Side-chain choices for a minibinder against NEURL4

A loop proline, flanked by a valine and an aspartate, marks this site on human Neuralized-like protein 4 (NEURL4), and a nearby strand adds a leucine and an isoleucine. The structures and binding effects described here, however believable, were computed rather than measured.

Target sequence: TLEFLENHGKNILLSNGNRTATRVASYNQGIVVINQPLVPQLLVQVRIDFLNRQWTSSLVLGVITCAPERLNFPASACALKRAAWLLRGRGVFHNGLKICEKFGPNLDTCPEGTILGLRLDSSGGLHLHVNGVDQGVAVPDVPQPCHALVDLYGQCEQVTIVNP

Starting binder, 98 residues: DEKEEKIKEIIMRAMELVRKGELEEALELIVEAIRLAVENKDKQLLVTAIWLIAQIARRLGDPELLEKVLELAEEAYELWESPDIKYYIANLERALEE

The starting binder met the target through helices 1, 3 and 5, with its Trp51 against that proline, target Pro140. Each mutant was made from, and compared with, the current lead, meaning the best design up to that point.

For T48Y, the predicted change in binding was a large decrease. Binder Thr48, on helix 3, had hydrogen-bonded to target His94 and rested against Leu97. With tyrosine there, the binder could not be placed reliably. The ring was probably too big for a spot that suited a small hydroxyl side chain, and Thr48 stayed.

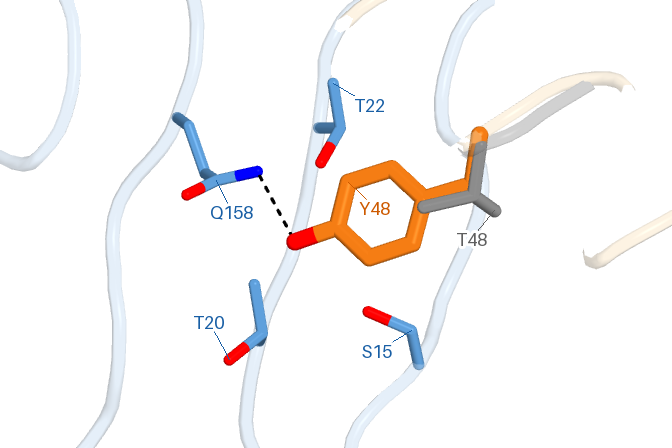
T48Y with the old binder laid onto the new pose, showing the old side chain in gray, the new one in orange, and target Ser15, Thr20, Thr22 and Gln158 in blue. Only one of the repeated predictions is pictured each time, with dashes for its possible hydrogen bonds; only those that persist from model to model count as bonds in the text.

Under D84F, computed affinity went down sharply. Binder Asp84, on helix 5, had hydrogen-bonded to target Thr65 and touched Pro143, whereas the mutant gave no trustworthy complex. A bulky, nonpolar ring may have fitted poorly in this partly polar spot. The starting design remained the current lead.

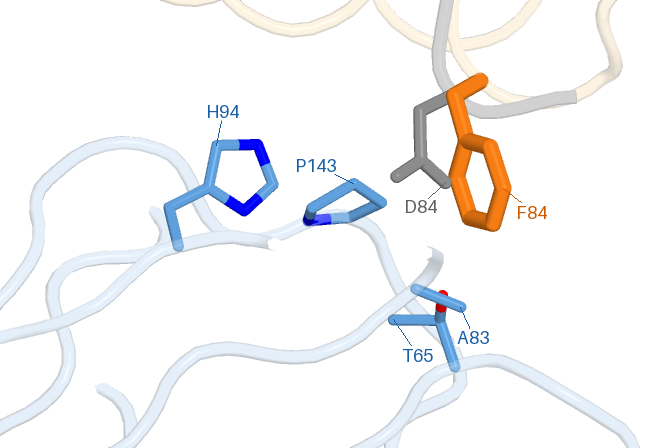
D84F with target Thr65, Ala83, His94 and Pro143.

Following Q55Y, the binder was expected to bind much more tightly. Its Gln55, on helix 3, had touched target Pro140, and the tyrosine extended that contact to Asp141. Aromatic rings stack well on proline, which plausibly explained the gain. Binder Trp51 moved its hydrogen bond from the target backbone at Pro140 to Asp141, binder Tyr87 bonded to the backbone of target Gln144, and binder Asp84 lost its contacts. This mutant became the current lead.

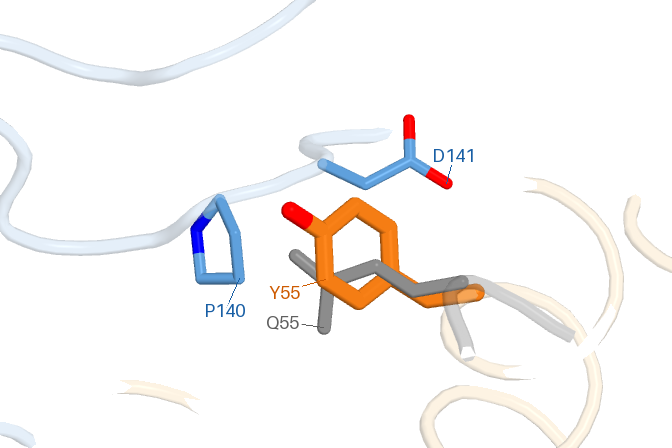
Q55Y with target Pro140 and Asp141.

With M12Y and R58K together, the modelled grip was worse. On binder helix 1, Met12 had touched target Lys98, and Tyr12 also reached Ile99 and Cys100. On helix 3, Lys58 preserved the salt bridge that arginine had made to target Asp141. However, binder Met15 left target Pro140, and binder Arg19 traded hydrogen bonds to the target backbone at Val137 and Ala138 for bonding at Ile99. The ring may have displaced its neighbours, but the loss could not be assigned to either mutation alone. Neither was kept.

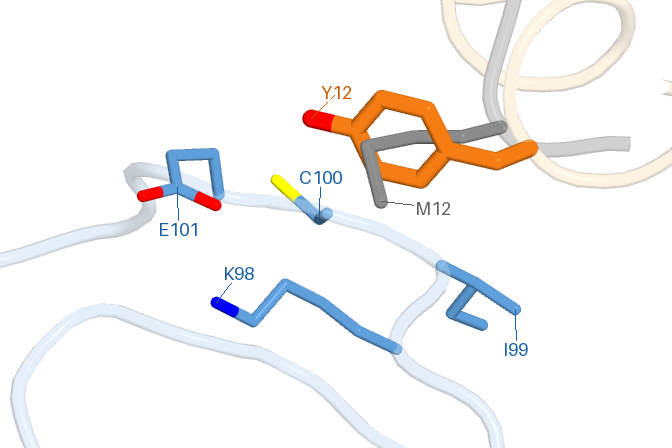
M12Y with target Lys98, Ile99, Cys100 and Glu101.

M15V amounted to no real change from the current lead in predicted binding. Binder Met15, on helix 1, had spanned target Ile99 and Pro140, while the shorter valine reached only Ile99. Other contacts shifted both ways, with binder Met12 gaining target Ile99 and binder Tyr55 losing target Asp141, so the effects may have cancelled. Met15 stayed.

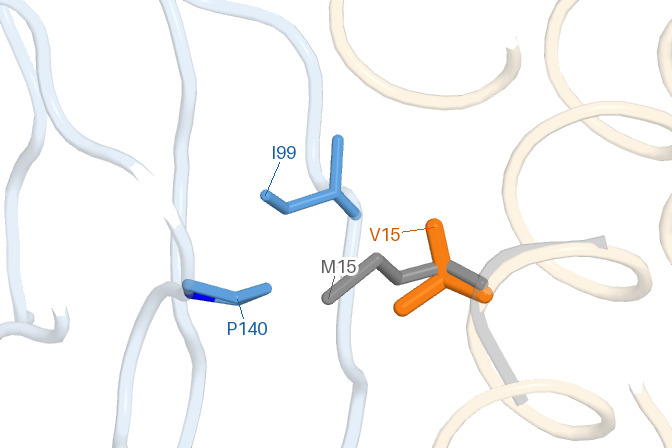
M15V with target Ile99 and Pro140.

What M12R and M15L did to computed binding was weaken it greatly. Binder Arg12 kept the contact with target Lys98, bonded to its backbone, touched Ile99 and formed a salt bridge with Glu101. Binder Leu15 held target Ile99 but lost Pro140, and binder Ile11 and Arg19 came off target Leu97 and Cys100, respectively. Valine at position 15 had given up Pro140 harmlessly, so that loss alone seemed a poor explanation. Stripping water from arginine may have cost more than its bonds repaid, though its effect was not isolated. The pair was dropped.

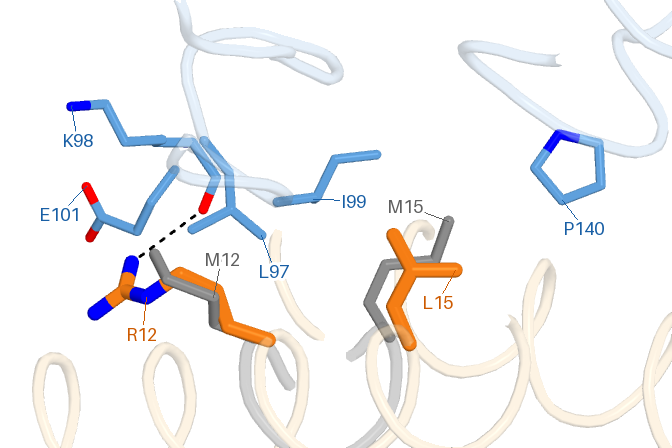
M12R and M15L with target Leu97, Lys98, Ile99, Glu101 and Pro140.

For M12L with W80T, the prediction was an increase in binding. Where binder Met12 had touched only target Lys98, leucine lay along Lys98, Ile99, Cys100 and Glu101. Position 80, on binder helix 4, had no lasting target contact as either tryptophan or threonine. A compact hydrophobic side chain fitting the strand was the more visible explanation, but the credit belonged to the pair. Both mutations entered the current lead.

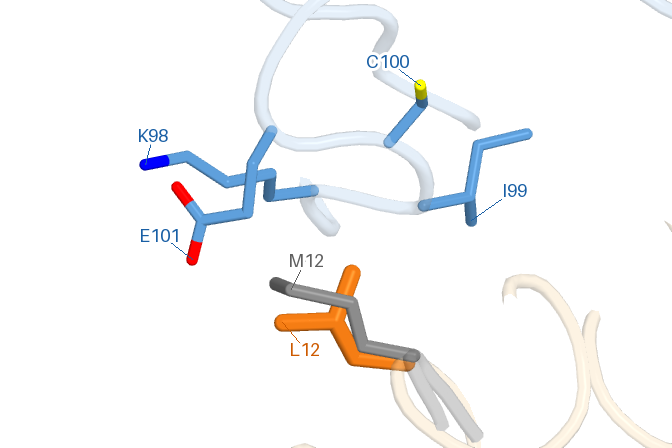
M12L with target Lys98, Ile99, Cys100 and Glu101.

Under Q44D, predicted affinity held about steady. Binder Gln44, on helix 3, had leaned on target Lys81, and aspartate made no persistent contact despite its complementary charge. Gains elsewhere, including a hydrogen bond from binder Asn91 to target Asp141, may have balanced the losses. The mutation was not carried forward.

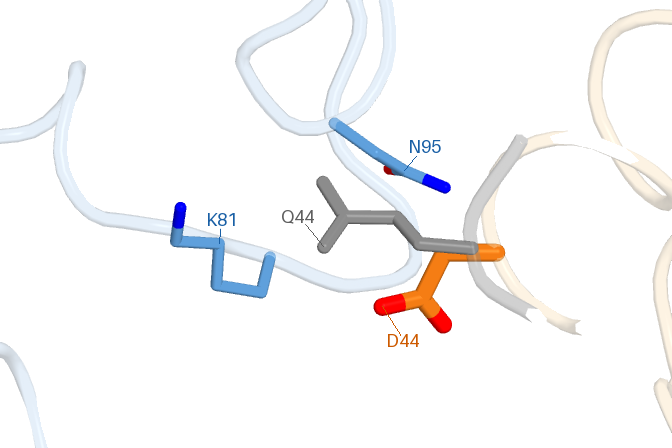
Q44D with target Lys81 and Asn95.

Following W51R, the binder was predicted to bind far less tightly. Its Trp51, on helix 3, had nestled among target Trp85, Ile99, Val139 and Pro140 while hydrogen-bonding to the Asp141 backbone. The arginine mutant had no dependable placement, presumably because a flexible, charged side chain could not replace a broad ring in that hydrophobic patch. Trp51 stayed.

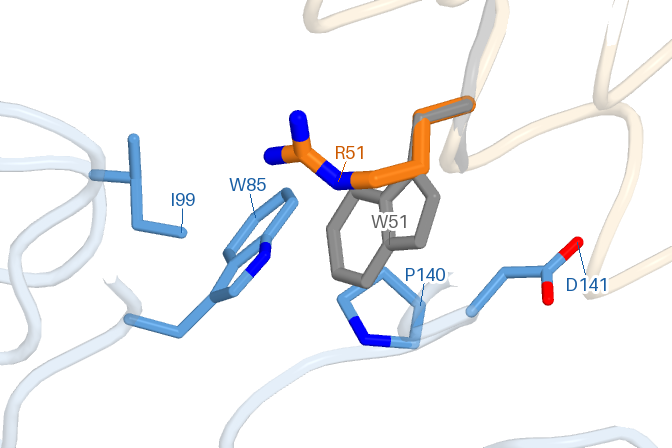
W51R with the old binder laid onto the new pose, showing target Trp85, Ile99, Pro140 and Asp141.

With S82N, the modelled grip was about the same. Ser82, in the binder loop between helices 4 and 5, had no regular partner on the target, and asparagine only grazed target Arg82. Such a light, neutral contact apparently added little, so the current lead was unchanged.

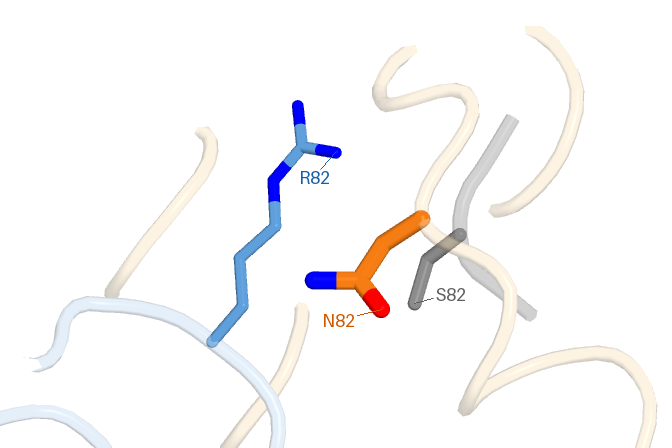
S82N with target Arg82.

S82D was a predicted improvement on the current lead. Unlike serine, binder Asp82 lay against target Arg82 and formed a salt bridge with it. The backbone of binder Thr80 also bonded to that arginine, and binder Trp51 and Asp84 regained hydrogen bonds to target Pro140 and Thr65, respectively, while binder Tyr87 lost its bond to target Gln144. Since the similarly sized asparagine had made no difference, the negative charge was the likely cause. This mutant became the current lead.

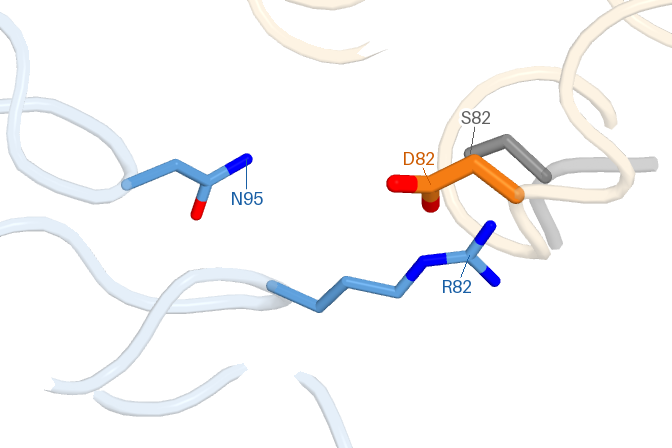
S82D with target Arg82 and Asn95.

E81Q left computed binding essentially as it was. Glu81, in the same binder loop, had only brushed target Arg82. Glutamine hydrogen-bonded to it through the binder backbone, while binder Leu12 lost touch with target Glu101. Charge at position 81 seemed to matter little, and Glu81 stayed.

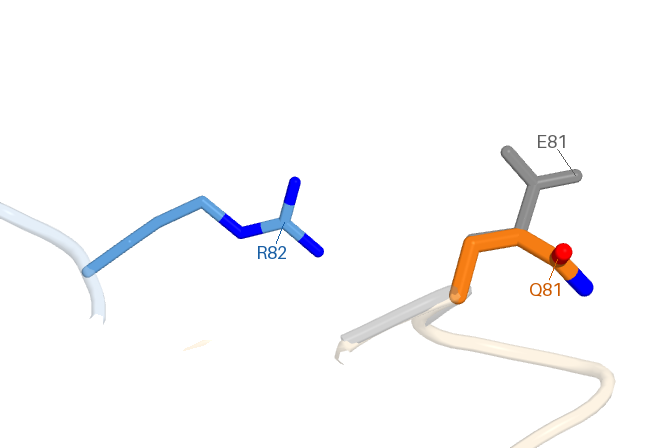
E81Q with target Arg82.

For K8Y, the predicted change in binding was a decrease. Binder Lys8, on helix 1, had lain against target Leu97. Tyrosine instead met target Lys98 and bonded to its backbone, while binder Ile11 lost target Leu97 and binder Leu12 lost target Lys98 and Cys100. The ring probably disturbed the fit of the helix along the strand, and it was not kept.

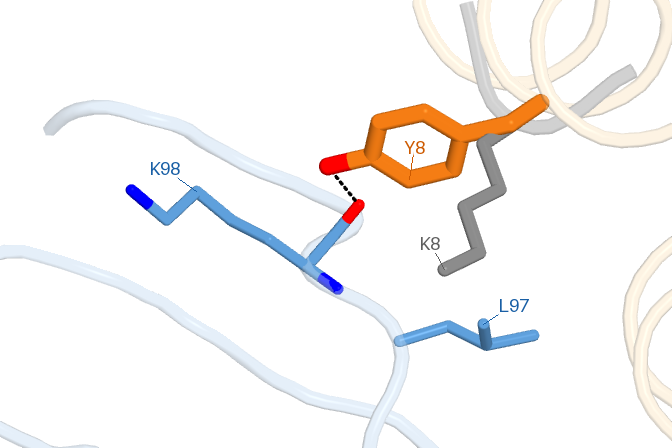
K8Y with target Leu97 and Lys98.

Under L45I, modelled affinity stayed roughly level. Binder Leu45, on helix 3, had touched target Leu97. Isoleucine made no stable contact, and binder Trp51 lost its hydrogen bond to the target's Pro140 backbone. Other binder residues around Leu97 may have made this position forgiving. Leu45 stayed.

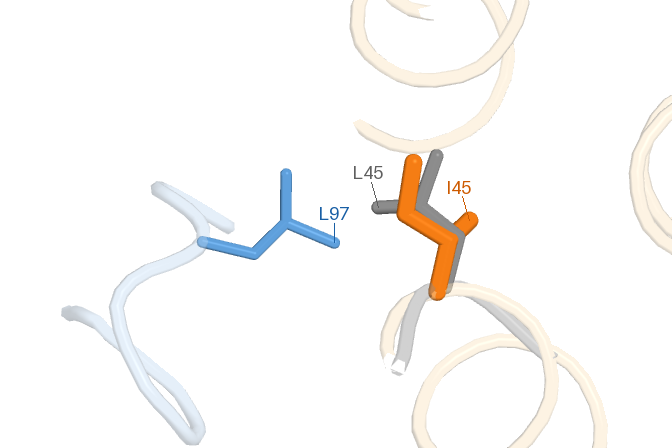
L45I with target Leu97.

The best design overall carried M12L, Q55Y, W80T and S82D. It was predicted to bind far better than the start, with a confidently modelled interface.

Final sequence: DEKEEKIKEIILRAMELVRKGELEEALELIVEAIRLAVENKDKQLLVTAIWLIAYIARRLGDPELLEKVLELAEEAYELTEDPDIKYYIANLERALEE

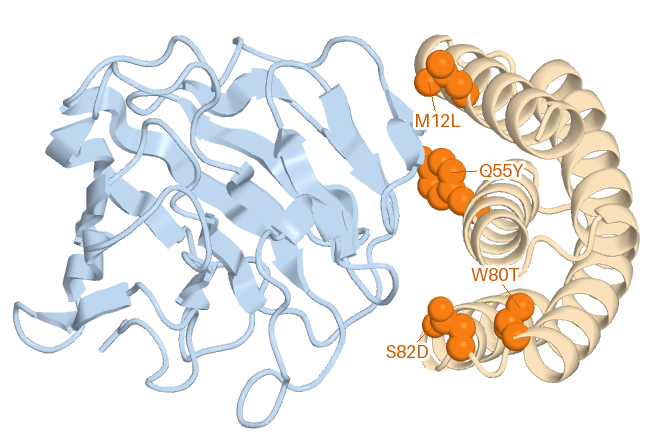
The final complex, with the target in pale blue, the binder in pale orange and the side chains that differ from the start as orange spheres.

Taken together, the predictions favored aromatic side chains around target Pro140, with binder Trp51 in the hydrophobic patch and Tyr55 against the proline loop. They favored small polar residues at binder positions 48 and 84, threonine facing target His94 and aspartate facing target Thr65. The preferred design also paired charges, setting binder Asp82 against target Arg82 and binder Arg58 against target Asp141. Along the target strand from Leu97 to Cys100, it used aliphatic contacts from binder Lys8, Ile11 and Leu12, although position 12 was never changed alone.

Binder positions 15, 44, 45 and 81 tolerated the modest single mutations tried. The predictions argued against aromatic rings at binder positions 8, 48 and 84, against arginine at 51 and, less certainly, against tyrosine or arginine at 12.